A protein surface that mixes charged and hydrophobic side chains poses a chemical problem. Covering its hydrophobic groups can be rewarding, but every polar group that loses its water needs a new partner. The site considered here, on an RNA-binding protein from Candidatus Thermoplasmatota, presents such a mixture across a helix, several strands and nearby loops. The binder is a nanobody of 122 residues.

The target sequence is: MALKRRHPVRHKDIAPVIEQLQETLGCTIAHQHRAESAEWEGQEVILLNGRLDIVMLEDQAFLALSGINKHRPTRRQVTVDRGAVPHVLNGADVMAPGITDADPAIQEGDLVWVRNPEGTGIAVGRALLSGPEMVAGSKGKAVKSLHHLGDDLWNLAQELKS

The starting nanobody sequence is: QVQLQESGGGLVQAGGSLRLSCAKSGRIIGGAAMGWFRQAPGKEREFVAAIRLSKGRTNYADSVKGRFTILRDKGMNTAYLQMNSLEPEDTAVYYCAATVNGRFREPRALFWGQGTQVTVSS

This is the structural model for those sequences.
Amino acid sequence: MALKRRHPVRHKDIAPVIEQLQETLGCTIAHQHRAESAEWEGQEVILLNGRLDIVMLEDQAFLALSGINKHRPTRRQVTVDRGAVPHVLNGADVMAPGITDADPAIQEGDLVWVRNPEGTGIAVGRALLSGPEMVAGSKGKAVKSLHHLGDDLWNLAQELKS
Amino acid sequence: QVQLQESGGGLVQAGGSLRLSCAKSGRIIGGAAMGWFRQAPGKEREFVAAIRLSKGRTNYADSVKGRFTILRDKGMNTAYLQMNSLEPEDTAVYYCAATVNGRFREPRALFWGQGTQVTVSS
Repeated sequence: MALKRRHPVRHKDIAPVIEQLQETLGCTIAHQHRAESAEWEGQEVILLNGRLDIVMLEDQAFLALSGINKHRPTRRQVTVDRGAVPHVLNGADVMAPGITDADPAIQEGDLVWVRNPEGTGIAVGRALLSGPEMVAGSKGKAVKSLHHLGDDLWNLAQELKS
Repeated sequence: QVQLQESGGGLVQAGGSLRLSCAKSGRIIGGAAMGWFRQAPGKEREFVAAIRLSKGRTNYADSVKGRFTILRDKGMNTAYLQMNSLEPEDTAVYYCAATVNGRFREPRALFWGQGTQVTVSS
């Protein structure tokens, strides 16, 4: 899938979203040389130095997995066990029993990133439970999957690598 | 820089209607929202209504539900507040605000307009 309307953006126009993401995710996002805005399948995406870093998920800006694995956030993580990993990689929602750890600051409705036992980001989604509720290991869905390794957005990000 | 300009305030009799407009100049990248707050004399500024520019999701203060409607234009540069069935208690300075990915009910990372007076006479 090709990007549409790809164009440079000025630092002052993107700084508010970068600052909010840095605070939300506890990371530093380097962008001082080149930022571009584009559209992919009706969604705005932001490229930093030609790489896909930021995507709109359910009308909120968040790091795409390419950006998560590049910028290494320290907040909003959800860790799943080995058995859950194949299901998450197929785009399944994350079930509470499959969660081994979660950032205790997560609130219901937050965008979160899901990682394997080694700490690698494998999905992004919307929390359906708070972090403590996820770890309590009850039942039901804990994260609604919105983006995962191997999906079309991930493949776009890999194609943009030089 | 983002700048906000309100218009449409004025004097109206109880039961009447007004439409406020807020024009945004400058670009907000991300899940931007626009909204309205108001401040009556001697009171703290309070949330009135908000709209997410991209998807159009709205939120209202309980005191205005059913009477006020927030709208936005297709260009995502103007928000409107249609105020119907106005009461003297709606008298206040109305401030337009804009934010990135934030909740309007708690002020943070907001851009503010200068305010427009709405006066509802009995």

Residues are numbered sequentially along each chain, without an antibody numbering scheme. All structures and changes in binding described here are computational predictions, not experimental observations. Each mutant is compared with the parent sequence, meaning the best design so far. The starting nanobody has no reliably predicted position on the target.

The first mutant combines I29K in CDR1 with K55G in CDR2, and predicted affinity falls. One mutation replaces a branched hydrocarbon with a positive charge, while the other removes a charge and loosens the backbone. Neither parent nor mutant docks convincingly, so there are no contacts to explain the loss.

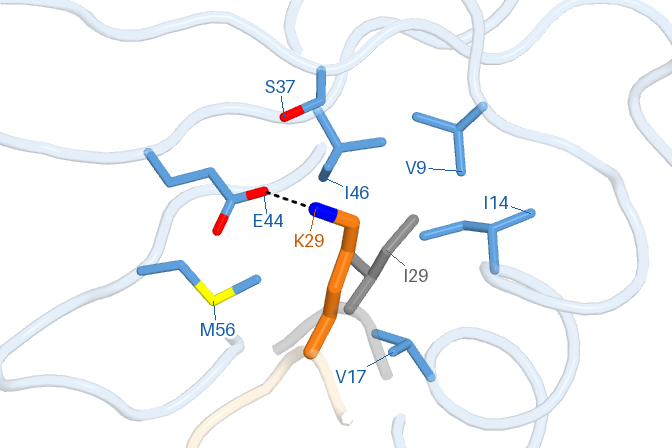
The I29K site near target V9, I14, E44 and I46, with the old side chain gray, the new one orange and target residues blue. Each close-up shows one of several predicted models, with close polar atoms joined by dashes; the text counts only contacts that most of the models share.

Taken alone, I29K also underperforms in silico. The placement remains uncertain, but lysine here is evidently enough to do harm without K55G. One possible reason is that this position needs a hydrophobic side chain.

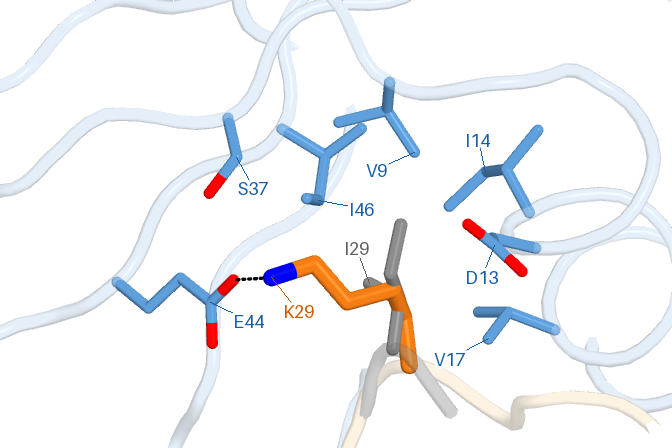
I29K with target V9, D13, I14 and I46.

With R27Y in CDR1 and S54E in CDR2, predicted affinity decreases. Losing an arginine and adding a glutamate makes the binder more negative, which might suit this acid-rich site poorly. Without a dependable structure, that is only a hypothesis.

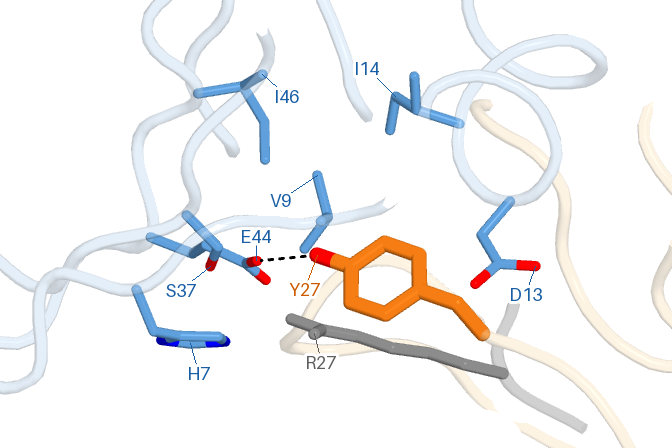
R27Y with target H7, D13 and E44.

V100T, in CDR3, is disfavored by the calculation. Threonine keeps the shape of valine but trades a methyl group for a hydroxyl. The added polarity may be unwelcome, although no settled binding mode is available to show why.

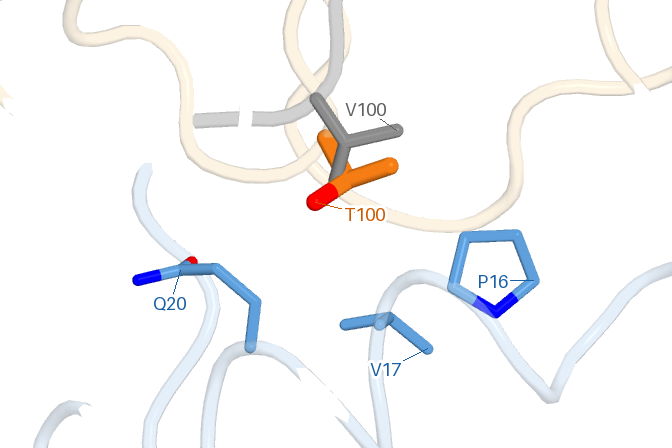
V100T with target P16, V17 and Q20.

Pairing N101D with R108L, both in CDR3, lowers predicted affinity. Again the binder gains an acid and loses a base. The complex stays poorly defined, and the effects of the mutations cannot be separated.

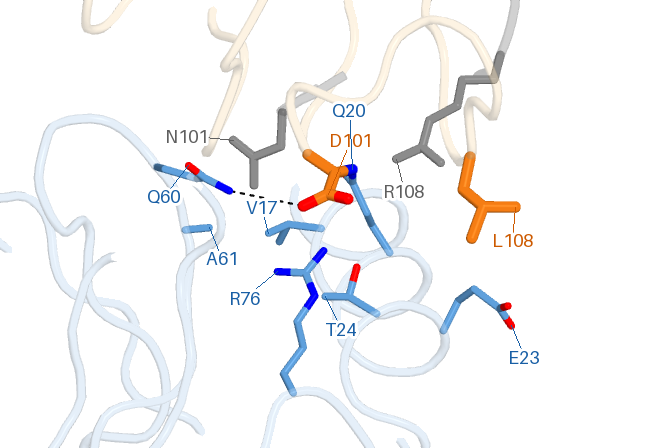
N101D and R108L with target Q20, Q60 and R76.

The mutant carrying K55D and V100H underperforms in silico. It reverses a charge in CDR2 and puts a polar ring in place of the CDR3 valine. Either could be costly, and the model offers no trustworthy interface to distinguish them.

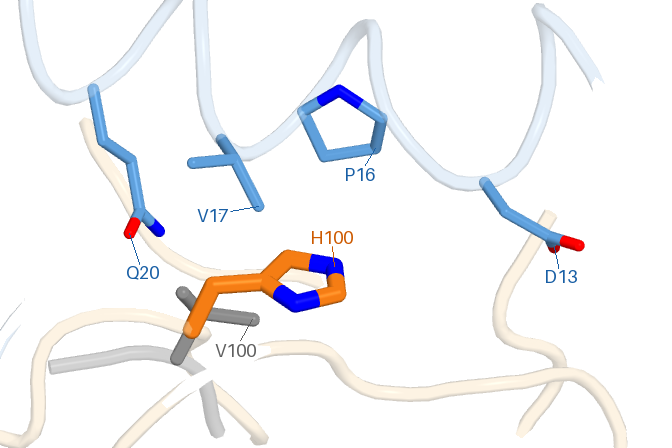
V100H with target D13, P16, V17 and Q20.

When N101H and F111R are introduced into CDR3, predicted affinity falls. An amide becomes an imidazole and an aromatic side chain becomes a cation. The docking is still unresolved, but adding positive charge is clearly no guarantee of improvement.

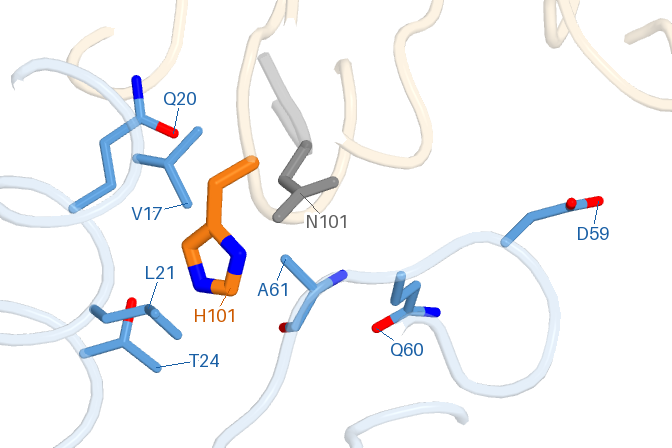
N101H with target Q20, D59 and Q60.

G30M in CDR1 and V100F in CDR3 together produce a large rise in predicted affinity, and this mutant becomes the parent sequence. A well-defined complex now appears. Where glycine offered no side chain, binder M30 lies against V17 of the target helix and E44, I46, V55, M56 and A61 of the strands, and it makes a hydrogen bond to target E44 through its backbone. Binder F100 rests on target Q20 and A61, forming a main-chain hydrogen bond with the latter.

Both mutations enlarge the hydrophobic surface of the binder, and burying that surface plausibly anchors the loops. Because they arrive together, neither can claim the gain alone.

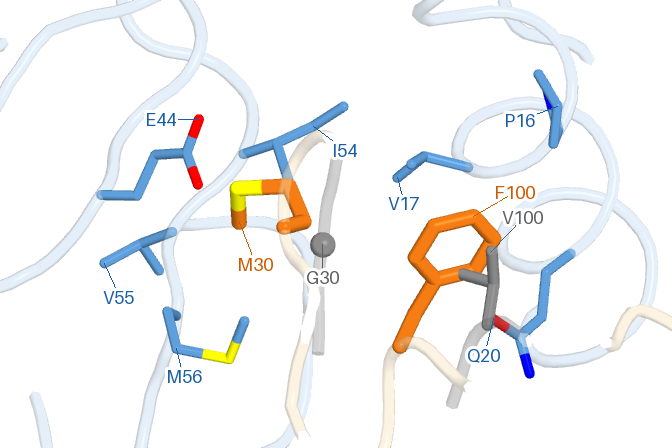
G30M and V100F with target V17, Q20, E44, V55 and M56.

Adding G31L in CDR1 and G102S in CDR3 leaves predicted affinity essentially unchanged. Binder G31 only grazes target E44 and M56, and leucine merely brushes M56. Binder S102 keeps the main-chain hydrogen bond that glycine makes with target D59, adds another to the D59 backbone and packs against that residue. Elsewhere, binder I29 gains target I46 and binder M30 gains target I54, while binder A32 loses target D59. The extra contacts bring no net benefit, and the parent sequence stands.

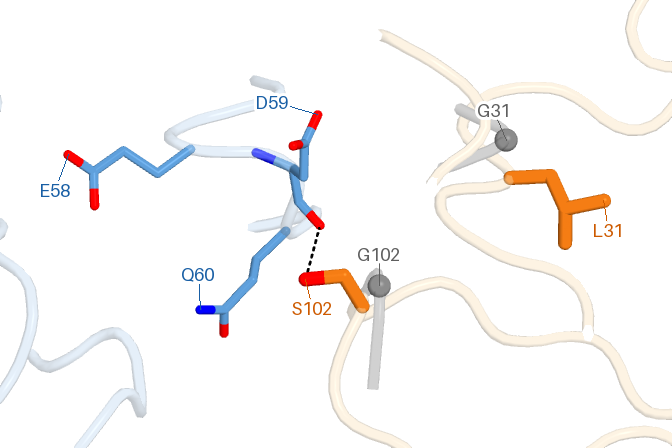
G102S and G31L with target E58, D59 and Q60.

G31L by itself is neither favored nor disfavored by the calculation. The leucine finds no lasting contact. Binder M30 exchanges target V17 for I54, and binder R27 loses its hydrogen bond to target S37 and its salt bridge to target E44. The loop seems to rearrange without profit, and the mutation is not kept.

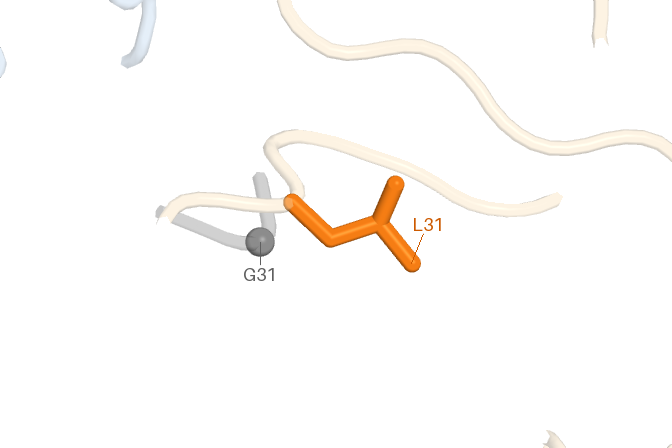
G31L, with no target residue close enough to be drawn.

G102K sends predicted affinity sharply down. Binder G102 hydrogen-bonds to target D59, backbone to backbone, whereas the lysine mutant can no longer be placed with confidence. A lysine beside an aspartate looks attractive on paper. Since serine is tolerated here, the likely problem is the length or charge of lysine at a spot where the main chains approach closely.

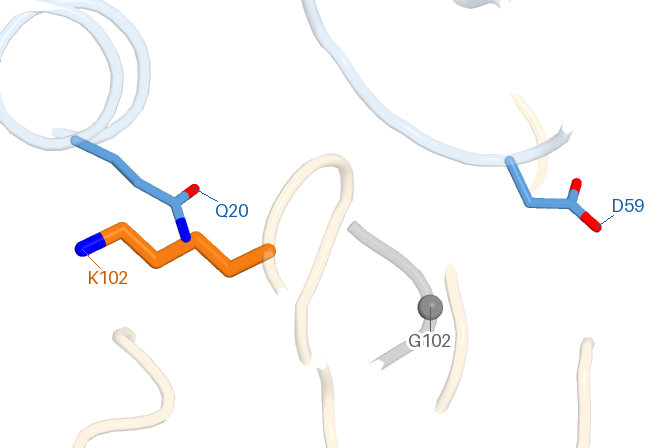
G102K laid onto the earlier design's pose, with target Q20 and D59.

M30L is strongly disfavored by the calculation. The methionine spans target V17, E44, I46, V55, M56 and A61, and with leucine the defined binding mode disappears. Both residues are hydrophobic, so shape is the probable cause: methionine is unbranched and flexible, while leucine is shorter and forked. A substitution that looks conservative can be drastic at a closely packed position.

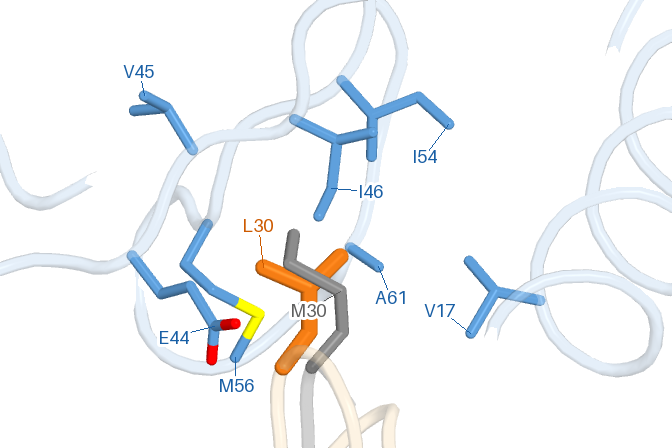
M30L with target V17, E44, I46, M56 and A61.

The CDR3 pair G102S and P107S outperforms the parent sequence in silico and replaces it. Binder S102 preserves the main-chain bond to target D59 and adds a hydrogen bond to the D59 backbone, as a small hydroxyl side chain is well suited to do. Position 107 makes no persistent contact as either proline or serine. Removing the proline may let the loop settle differently, but this comparison cannot divide the credit.

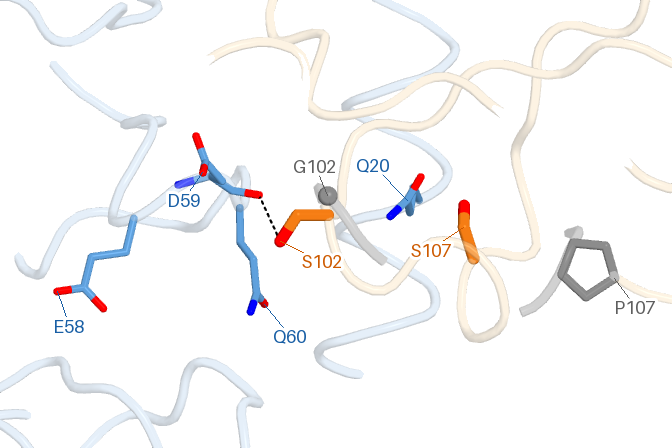
G102S and P107S with target Q20, E58, D59 and Q60.

On this background G31L increases predicted affinity, and it is carried forward. Glycine 31 of the binder barely reaches target M56 and leucine has no stable partner, but the nanobody shifts on the target. Binder R27 gives up its hydrogen bond to target H7 and its salt bridge to target E44, and leans on target D13 instead. Binder I28 meets target P16, binder I29 forms a main-chain hydrogen bond with target D13, and binder M30 loses target V17.

The benefit therefore seems indirect, perhaps because leucine restricts the CDR1 backbone. It also depends on context, since G31L was neutral before. This mutant differs from the earlier G31L and G102S mutant only by P107S, which suggests that position 107 matters despite making no steady contact.

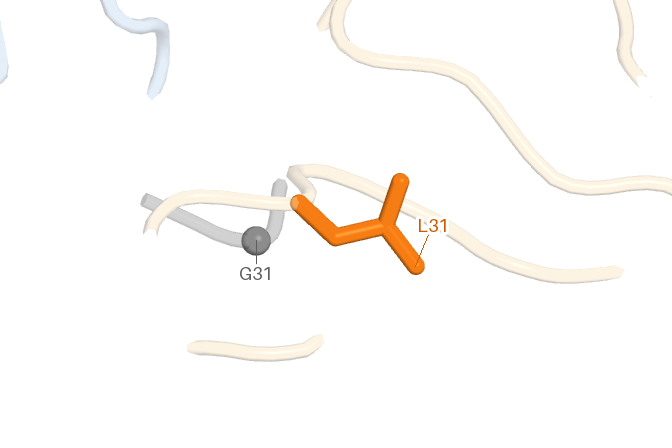
G31L, with no target residue near enough to appear.

Combining R27L in CDR1 with R52Q in CDR2 decreases predicted affinity. Leucine 27 packs on target D13 as the arginine did, but glutamine 52 does not replace the salt bridge to target D59. Also lost are the hydrogen bonds from binder S54 to target D59 and from binder S102 to target Q60, and the packing of binder M30 on target A61. Gains by binder V2, M30 and F100, with target P16, V17 and A61 respectively, do not compensate. The weakened polar network around target D59 is a plausible cause, although R52Q is not tested alone. The parent sequence is retained.

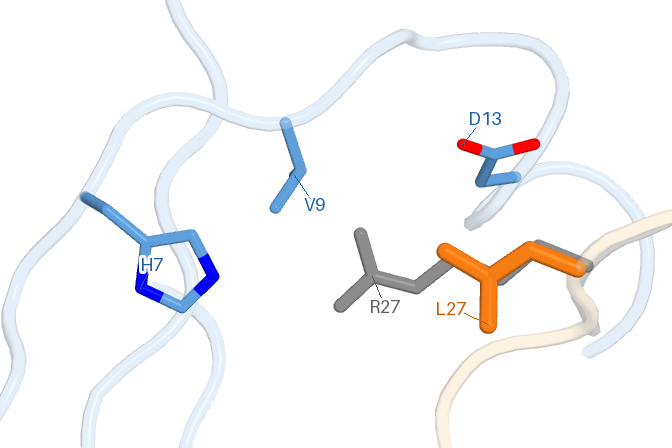
R27L with target H7, V9 and D13.

N101H, as a single CDR3 mutation, underperforms in silico. The asparagine scarcely touches target Q60, whereas histidine hydrogen-bonds to it. Binder S102 and R105 gain hydrogen bonds to target Q60 and the target E108 backbone, and binder M30 recovers target V17. However, binder I29 comes away from target I46, and binder R108 loses its hydrogen bond to target Q107. These contacts do not clearly explain the drop, but they show that a new hydrogen bond need not improve the whole interface.

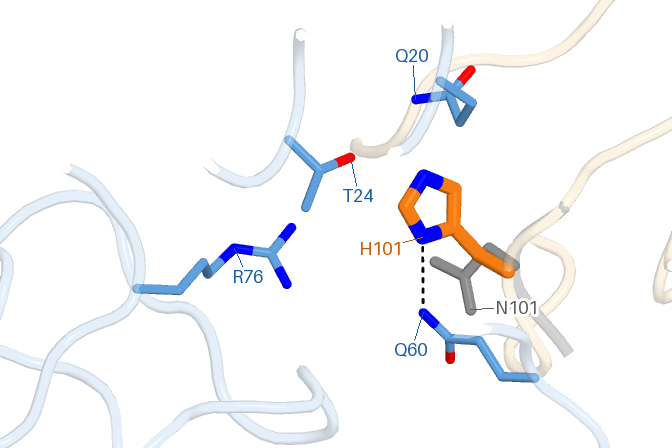
N101H with target Q20, T24, Q60 and R76.

The best design overall carries G30M, G31L, V100F, G102S and P107S. It far outperforms the starting nanobody in silico, and its interface is predicted with confidence.

Its sequence is: QVQLQESGGGLVQAGGSLRLSCAKSGRIIMLAAMGWFRQAPGKEREFVAAIRLSKGRTNYADSVKGRFTILRDKGMNTAYLQMNSLEPEDTAVYYCAATFNSRFRESRALFWGQGTQVTVSS

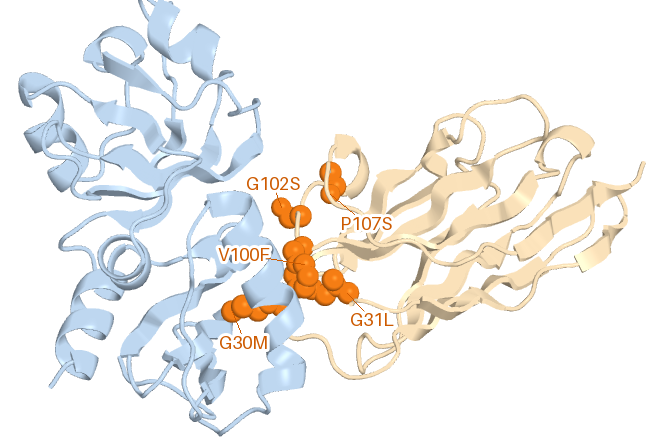
The final complex, with the target pale blue, the binder pale orange and side chains that differ from the start as orange spheres.

For this target, the predictions favor hydrophobic anchors with polar partners around them. Binder M30 covers the target strands at E44 to I46, I54 to M56 and A61, and appears to need the unbranched reach of methionine. Binder I29 lies on target V9, D13, I14 and I46, with binder I28 on target P16. The large nonpolar ring of binder F100 covers the target helix at P16, V17 and Q20.

Around target D59, the favored design supplies a salt bridge from binder R52, a hydrogen bond from S54 and packing from K55. Position 102 needs to stay small, and serine there hydrogen-bonds to the target E58 backbone and to target Q60. Binder R108 pairs with target D110 and Q107, despite the nearby like charge of target R76. Binder L31 and S107 seem to help together by shaping the loops.

The predictions argue against lysine at binder position 29 or 102, leucine at 30, threonine at 100 and histidine at 101. More tentatively, since these changes come only in pairs, they also discourage adding acids or giving up the arginines at 52 and 108.